# Nanobody design against HesB

The target was the Fe-S cluster assembly protein HesB from Actinomycetes.

Target sequence: MLQLTENATTIVRSISEQSQGAGLRLASNAEPDGALSAALVPTAEAEDQVIEQEGARVFLDQGAAAELDDKILDAGMDASGNVQFGISQQG

Starting nanobody, numbered sequentially along the chain: EVQLVESGGGLVQPGGSLTLSCAASGFTFSSYNAAWYRQAPGKKRELVAYIFTFNIALYMKSVKGRFTISRDNAKNSVYLQMNSLRAEDTAVYYCAANPAGDFDPYWGQGTLVTVSS

Structure prediction before any mutation:
Amino acid sequence: MLQLTENATTIVRSISEQSQGAGLRLASNAEPDGALSAALVPTAEAEDQVIEQEGARVFLDQGAAAELDDKILDAGMDASGNVQFGISQQG
Amino acid sequence: EVQLVESGGGLVQPGGSLTLSCAASGFTFSSYNAAWYRQAPGKKRELVAYIFTFNIALYMKSVKGRFTISRDNAKNSVYLQMNSLRAEDTAVYYCAANPAGDFDPYWGQGTLVTVSS
């Protein structure tokens, strides 16, 4: 399953706390090219893979879960306060 | 020296289409994530789309289904195909790139997109 770094966990947890416990949902909507969308949502959908780690909540639809199964999500904040993302391969 | 140069901006009517290009130089582009951001007058810069090194694309909900990000690593380029344009898409569009593990990206200088009837 998708793994989150400590940095990504901290960023997503902060977003959830500011948004009444909402989670970050990544969804492909069964797109064949691996295209994903991101949104903050109050709850997971019924078939979502749920990742909860130290207060960070990430929800993946079936296509996103398959696409990200062997990946690591990392995140950080740039000097202007913009969230940046990175994806790498699990070892 | 790292450079990102955007092009393809312009004036377009609502419902129209436009393709933005970003040419990268001075680094191994295939090992970088790339993104498009936009900044409308009086607003803070916002993410539009990411494309990661594994050809995974991430879109903000406001543009999913209308915009497509793509990359051509052989040409060191990233593209944003914008369809069904709306007045609220009017902004300066910025290309950005960062390597994995480094979250202080390189930025282009921007290209203006105006959607107006």
């Amino acid at each position: 399953m998708l793994q989150l770094t400590e940095n990504a966990t901290t960023i997503v947890r902060s977003i959830s706390e500011q948004s009444q416990g909402a989670g970050l949902r990544l969804a492909s909507n069964a797109e064949p090219d691996g295209a994903l969308s991101a949104a903050l949502v109050p709850t997971a959908e019924a078939e979502d893979q749920v990742i909860e780690q130290e207060g960070a909540r990430v929800f993946l639809d079936q296509g996103a879960a398959a696409e990200l199964d062997d990946k690591i999500l990392d995140a950080g904040m740039d000097a202007s306060g913009n969230v940046q993302f990175g994806i790498s391969q699990q070892g | 020296e790292v450079q990102l140069v955007e092009s393809g901006g312009g004036l377009v009517q609502p419902g129209g289409s436009l393709t933005l290009s970003c040419a990268a130089s001075g680094f191994t582009f295939s090992s970088y994530n790339a993104a498009w951001y936009r900044q409308a007058p009086g607003k803070k810069r916002e993410l539009v789309a990411y494309i990661f090194t594994f050809n995974i694309a991430l879109y903000m909900k406001s543009v999913k289904g209308r915009f497509t990000i793509s990359r051509d690593n052989a040409k060191n380029s990233v593209y944003l195909q914008m369809n069904s344009l709306r007045a609220e898409d009017t902004a300066v569009y910025y290309c950005a790139a960062n390597p994995a593990g480094d979250f202080d990206p390189y930025w282009g200088q921007g290209t203006l997109v105006t959607v107006s009837s």

All structures and binding effects described here came from prediction rather than measurement.

## CDR2 and CDR3 along the target's C-terminal strand

Trial 1 introduced F54T into the binder's CDR2, and the modelled interface improved. The starting design had no reliable placement on HesB, whereas the new Thr54 rested against target Lys71 and Ser88. A small polar side chain probably suited these polar neighbours better than a bulky phenyl ring. This variant became the incumbent, the best design so far.

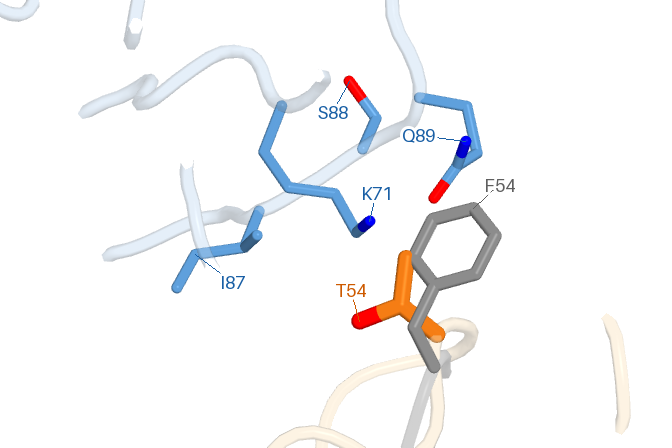
F54T beside target Lys71, Ile87, Ser88 and Gln89, with the old side chain gray, the new one orange and target residues blue. Each close-up shows one of several predicted models, with close polar atoms joined by dashes; only those that persist from model to model count as bonds in the text.

In trial 2, the CDR3 mutation F103M was predicted to be neutral. Binder Phe103 had lain against target Asp74, Ala75, Gly76 and Gln84. Methionine kept those contacts and added target Phe85, while binder Tyr37 gained contact with target Gln84. Either hydrophobic side chain seemed able to cover this patch, and the incumbent retained phenylalanine.

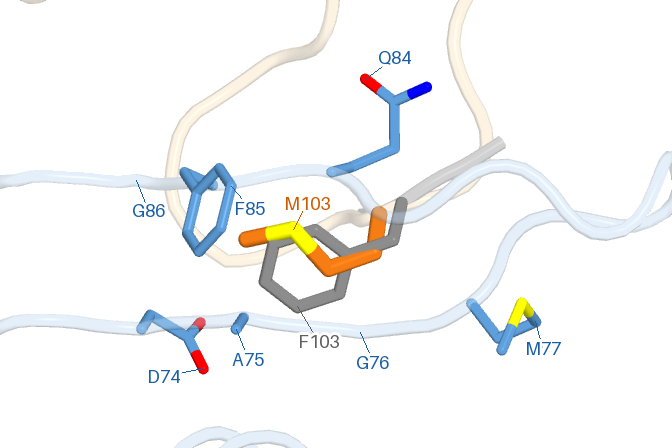
F103M with target Asp74 to Met77 and Gln84 to Gly86.

Trial 3 combined Y50I, F52P, L58E and F103V. Computed binding went down sharply, and no dependable binding mode remained. In the incumbent, Tyr50 had hydrogen-bonded to target Gln84 and the Phe85 backbone, while binder Phe52 covered target Phe85 to Ile87 and binder Leu58 met target Leu36 and Ala38. The discarded variant removed aromatic rings, including that of binder Phe103, and put a charge at a nonpolar contact. Any of these changes could have contributed.

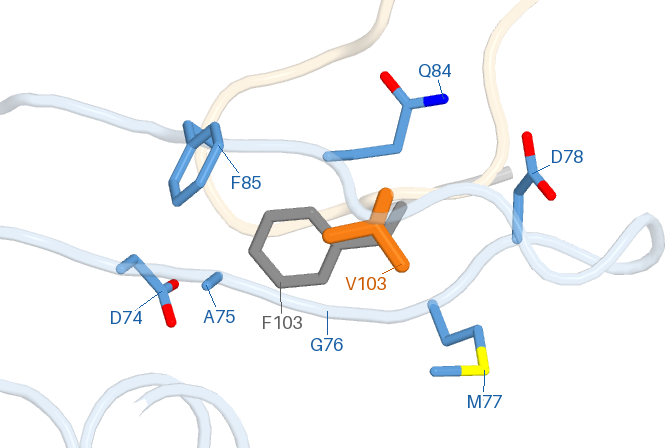
F103V, overlaid on the earlier design's pose, with target Asp74 to Asp78, Gln84 and Phe85.

F52W, alone in trial 4, was predicted to be strongly deleterious. Binder Phe52 had lain across target Phe85, Gly86 and Ile87, but the tryptophan variant could not be placed with confidence. Glycine leaves a shallow space on a strand that a phenyl ring can cover, and the larger indole may not have fitted there. Phe52 stayed.

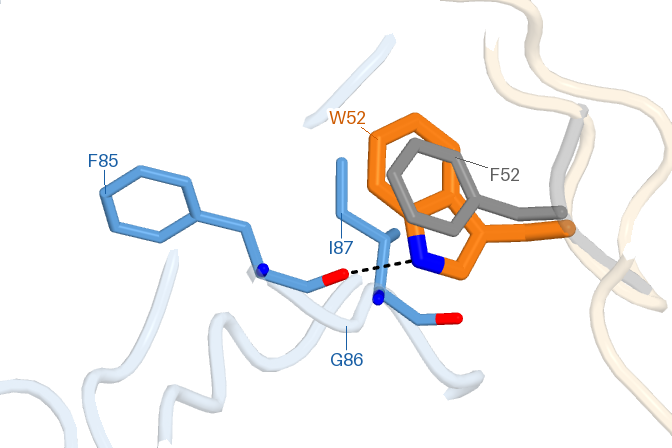
F52W next to target Phe85, Gly86 and Ile87.

## The CDR2 strand pairing and the CDR3 patch

Trial 5 paired A34M with Y59I and outperformed the incumbent in silico. Binder residue 34, in CDR1, had no persistent target contact in either form. Binder Ile59, like the tyrosine, touched target Ala35 and made backbone hydrogen bonds with target Leu36 and Ala38. Nearby, binder Ala57 and Met60 gained contacts with target Ala35 and Ala38, respectively, while binder Lys64 left target Leu36. This suggested a small resettling along the strand, attributable to neither mutation individually. Both were carried forward.

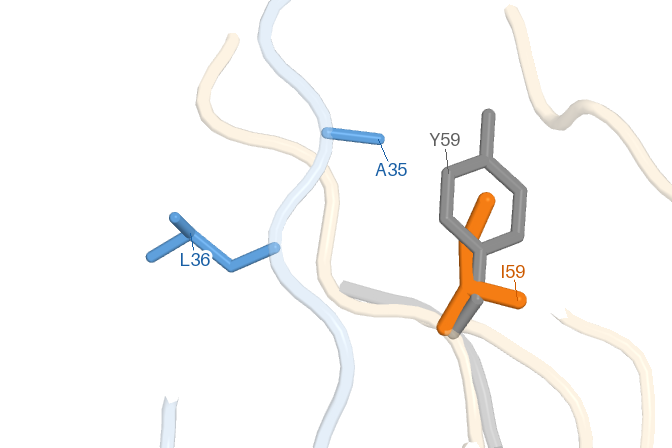
Y59I alongside target Ala35 and Leu36.

With Y50I, L58W, I59F and P105E in trial 6, the modelled interface deteriorated severely. The nanobody no longer had a well-defined position, and the set was dropped. Isoleucine lacked the hydroxyl that binder Tyr50 offered to target Gln84 and Phe85, and tryptophan may have crowded target Leu36 and Ala38. Glutamate also replaced a proline lying against target Asp78 and Gln84, possibly bringing like charges together. These effects could not be separated.

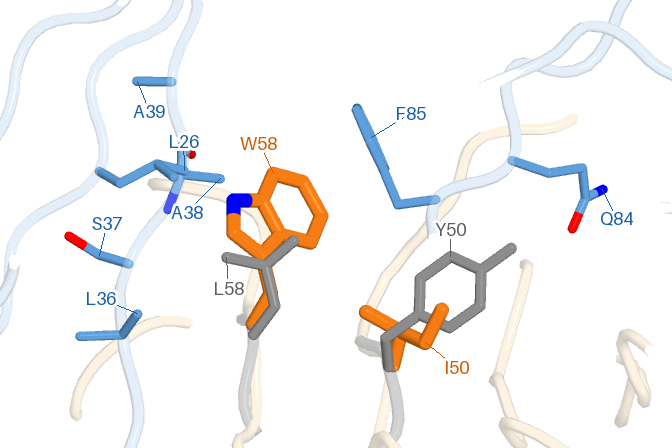
L58W and Y50I, superimposed on the earlier design's pose, with target Leu26, Leu36 to Ala39, Gln84 and Phe85.

Trial 7 made S31D, A57L, I59Y and F103M, and computed binding went up. Binder residue 31 still had no lasting target contact. Binder Leu57 and the restored Tyr59 kept their backbone pairing and their contacts with target Ala35. Binder Met103 met the same residues as Phe103, which by then also reached target Phe85.

The new contacts appeared elsewhere: binder Thr54 hydrogen-bonded to the backbone of target Ile87, binder Ile56 reached target Leu36, and binder Leu58 reached target Ser37. CDR2 seemed to have settled more closely, although no single mutation could be credited. This variant became the incumbent.

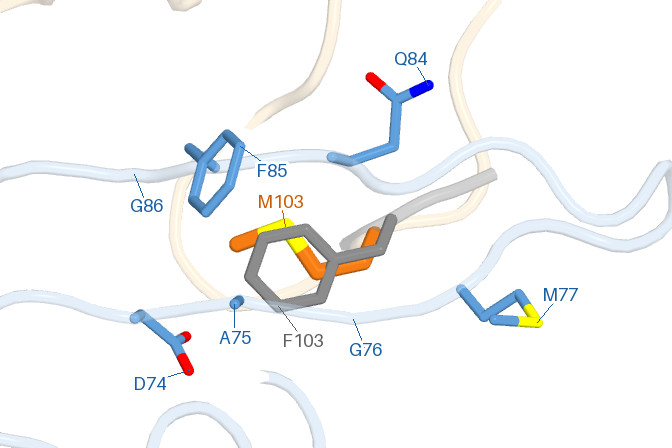
F103M among target Asp74, Ala75, Gly76, Gln84 and Phe85.

Trial 8 tested L58Y, which underperformed by a wide margin in silico. Binder Leu58 had fitted against target Leu36, Ser37 and Ala38, whereas tyrosine yielded no convincing complex. A longer, rigid side chain with a polar tip was probably hard to accommodate between closely paired strands. Leucine was retained.

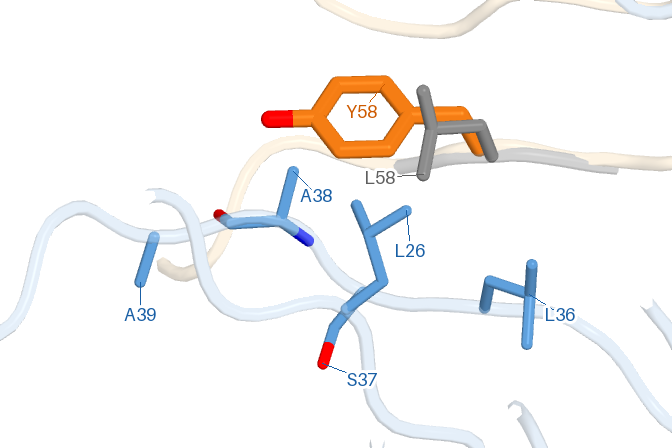
L58Y, laid over the earlier design's pose, near target Leu26 and Leu36 to Ala39.

After L57I and M103F in trial 9, computed binding went down. Both binder positions kept their target partners, but binder Ile56 lost target Leu36 and binder Trp107 lost target Asn82. Altered side-chain shape may have shifted the nanobody enough to loosen these other contacts. The exchange at position 103 had been neutral in an earlier background, but that did not establish L57I as the cause. Neither mutation was kept.

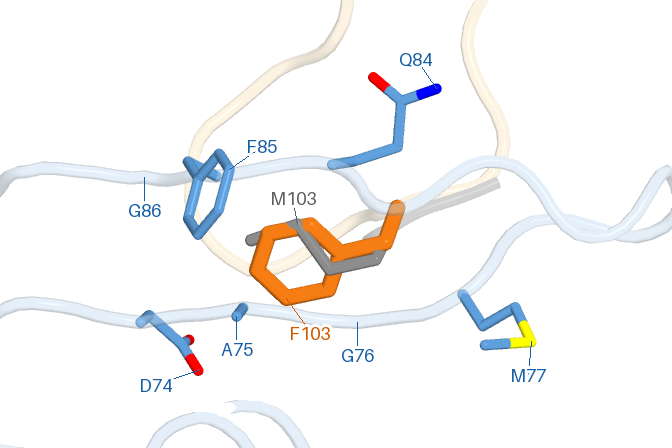
M103F facing target Asp74 to Met77 and Gln84 to Gly86.

Trial 10 introduced L57H, and the modelled interface deteriorated markedly. Binder Leu57 had touched target Ala35 and paired with the backbone of target Leu36. Histidine could in principle make the same backbone bond, yet the variant's placement became uncertain. Its polar ring may have suited this spot less well than an aliphatic side chain, and the incumbent stood.

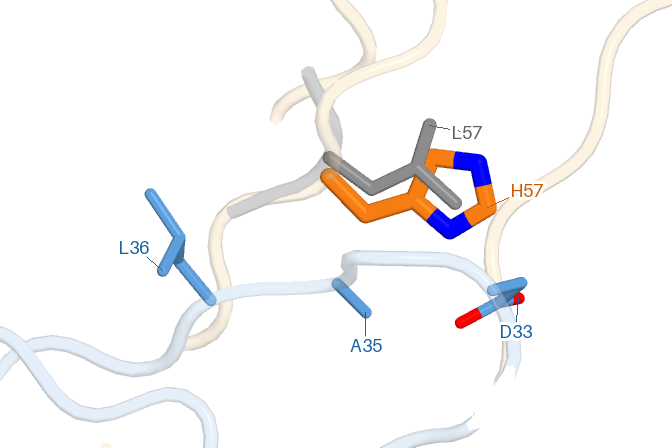
L57H near target Asp33, Ala35 and Leu36.

## The loop edges near target Lys71 and Asp78

The trial 11 set, T53W, T54Y, Y59T and P105E, was predicted to be highly deleterious. It gave no trustworthy arrangement of the complex and was rejected. Binder Thr53 had only grazed target Ile87, while binder Thr54 had bonded to that residue's backbone, so large rings here may have overfilled the loop tip. The set also shortened the side chain over target Ala35 and again placed an acid near target Asp78, leaving the cause unresolved.

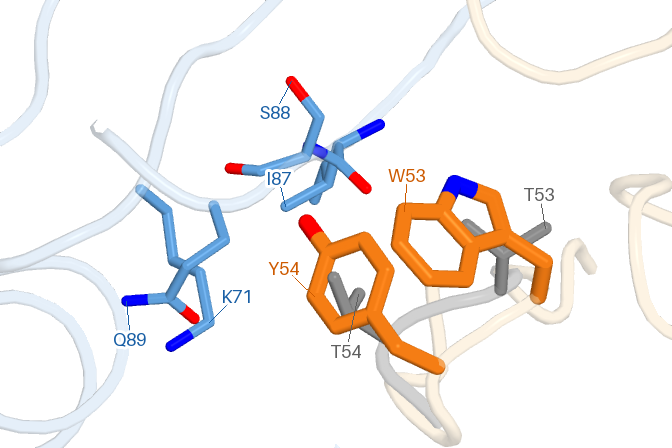
T54Y and T53W, overlaid on the earlier design's pose, with target Lys71 and Ile87 to Gln89.

Trial 12 brought N33V and D104N together, and computed binding went down steeply. The variant lacked a reliable docking position, although binder Asn33 had only brushed target Phe85 and Gly86, and binder Asp104 had made marginal contact with target Asp78 and Ala79. These contacts did not explain so large a loss. An effect on the nanobody's own loop shapes was possible, and both original residues remained.

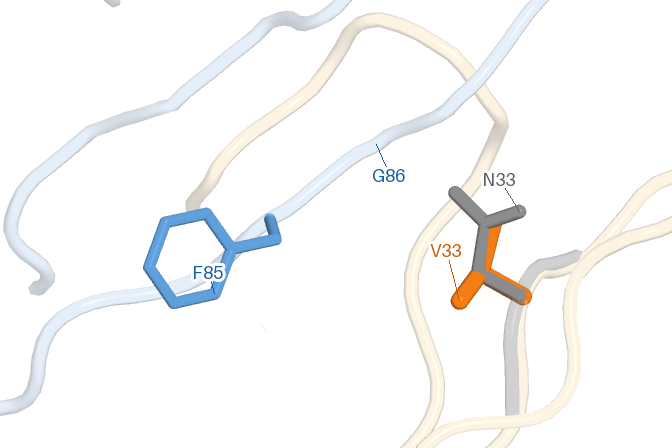
N33V, placed on the earlier design's pose, beside target Phe85 and Gly86.

Carrying T54D, L57T, M103F and D104E, the trial 13 variant greatly underperformed in silico. Binder Asp54 formed a salt bridge with target Lys71 but gave up threonine's packing and its bond to the target Ile87 backbone. Binder Thr57 kept its backbone pairing but lost target Ala35, and binder Ile56 lost target Leu36.

In CDR3, Phe103 kept methionine's partners, while Glu104 settled against target Asp78 and Ala79 and hydrogen-bonded to the latter's backbone. The new polar interactions apparently did not repay the losses, perhaps because charged groups must shed water to form them. The incumbent was unchanged.

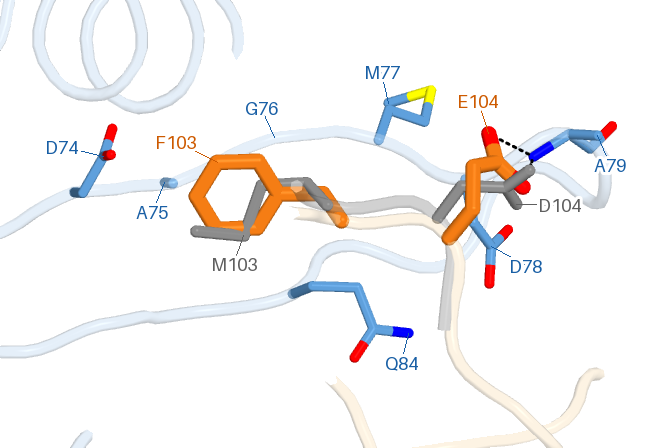
M103F and D104E with target Asp74 to Ala79 and Gln84.

In trial 14, T53D alone made the modelled interface deteriorate drastically. Binder Thr53 had made only glancing contact with target Ile87, yet aspartate left the nanobody without a clear binding mode. Lost contact hardly accounted for this. A charge beside a hydrophobic residue, or a change in the CDR2 turn, might have been responsible. Threonine stayed.

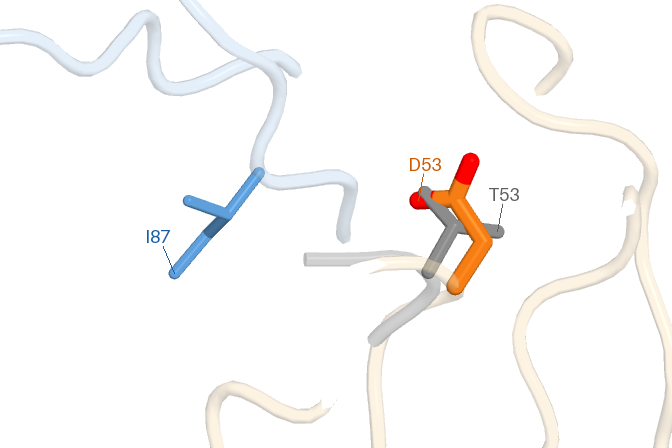
T53D, superimposed on the earlier design's pose, next to target Ile87.

## CDR2 side chains across the target strands

Trial 15 made the mutation I56V, which was predicted to be deleterious. Binder Ile56 had spanned target Leu36, Lys71 and Ile87, but valine reached only Ile87. Binder Leu58 also lost target Ser37. Isoleucine's extra carbon appeared to supply the reach needed to bridge separate target strands, and it was retained.

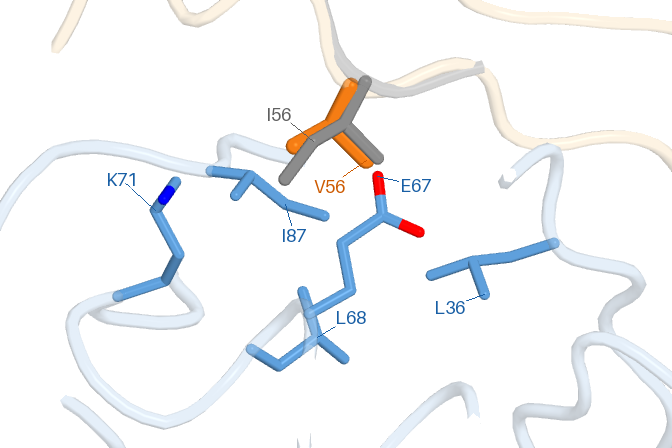
I56V amid target Leu36, Glu67, Leu68, Lys71 and Ile87.

With Y50F in trial 16, computed binding went down substantially. Binder Tyr50 had leaned on target Phe85 and hydrogen-bonded to its backbone and to target Gln84. Phenylalanine differed only by the missing hydroxyl, yet no credible complex emerged. This pointed to the hydroxyl's hydrogen bonds as an anchor for the interface, and the mutation was discarded.

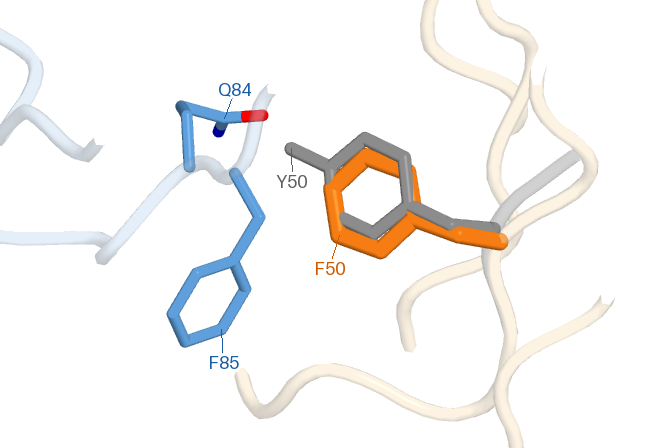
Y50F opposite target Gln84 and Phe85.

Trial 17 tested T54E, and the variant underperformed heavily in silico. Binder Thr54 had fitted against target Lys71 and Ser88 while bonding to the Ile87 backbone. With glutamate, the nanobody's position became unresolved, despite the nearby positive lysine. Taken with the phenylalanine, tyrosine and aspartate variants, this suggested that a compact, neutral hydrogen-bonding group mattered more than bulk or complementary charge. Thr54 was kept.

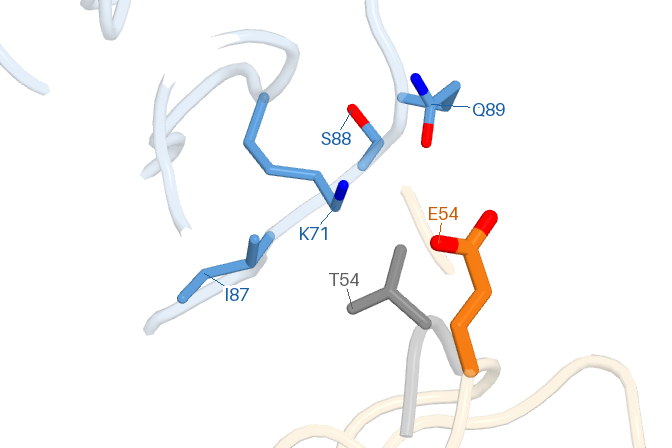
T54E, laid over the earlier design's pose, with target Lys71, Ile87, Ser88 and Gln89.

Y59G, in trial 18, was predicted to be severely deleterious. Binder Tyr59 had covered target Ala35 and paired with the backbones of target Leu36 and Ala38, but the glycine variant found no reliable placement and was dropped. Isoleucine had preserved those contacts earlier, so the ring itself seemed dispensable. Glycine probably both removed the packing and made the strand too flexible to pair well.

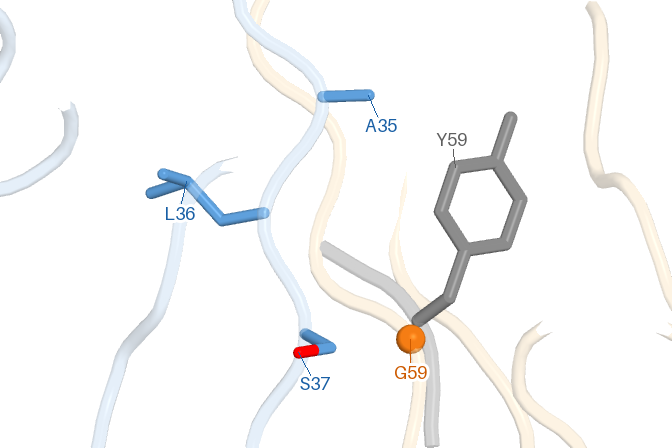
Y59G beside target Ala35, Leu36 and Ser37.

## The whole interface

The best design overall came from trial 7 and far outperformed the starting nanobody in silico. It carried S31D, A34M, F54T, A57L and F103M, and its interface was predicted with confidence.

Final sequence: EVQLVESGGGLVQPGGSLTLSCAASGFTFSDYNMAWYRQAPGKKRELVAYIFTTNILLYMKSVKGRFTISRDNAKNSVYLQMNSLRAEDTAVYYCAANPAGDMDPYWGQGTLVTVSS

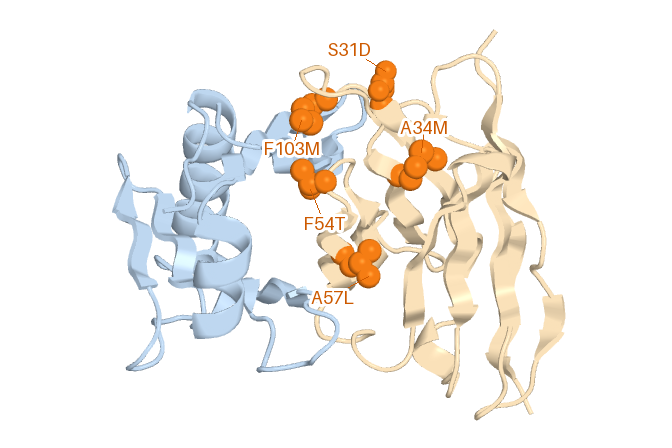
The whole final complex, with HesB pale blue, the nanobody pale orange and side chains that differ from the start as orange spheres.

The predictions favored an interface carried mainly by CDR2. Against target Gln84 to Ser88, they favored a binder with tyrosine and its hydroxyl at 50, phenylalanine at 52 and small, neutral threonines at 53 and 54. Isoleucine at 56 bridged to target Leu36. Along target Ala35 to Ala38, they favored backbone pairing through binder residues 57, 59 and 61, with leucines at 57 and 58 and a substantial, strand-forming residue such as tyrosine or isoleucine at 59.

In CDR3, the modelled interface accepted a large hydrophobic residue at 103 over target Asp74 to Gly76, with methionine present in the best design but not shown to be better on its own. Binder Pro105 and the framework residues Tyr37, Arg45, Leu47 and Trp107 added contacts around target Asn82 to Phe85, although those framework positions were never varied.

The predictions disfavored larger rings at binder positions 52 and 58, acids at 53 and 54, histidine at 57, and trimming 50, 56 or 59 to phenylalanine, valine or glycine, respectively. They also argued for caution with the lightly contacting binder residues Asn33 and Asp104. Overall, they favored close fit and preserved hydrogen bonds to the target backbone over added bulk or charge.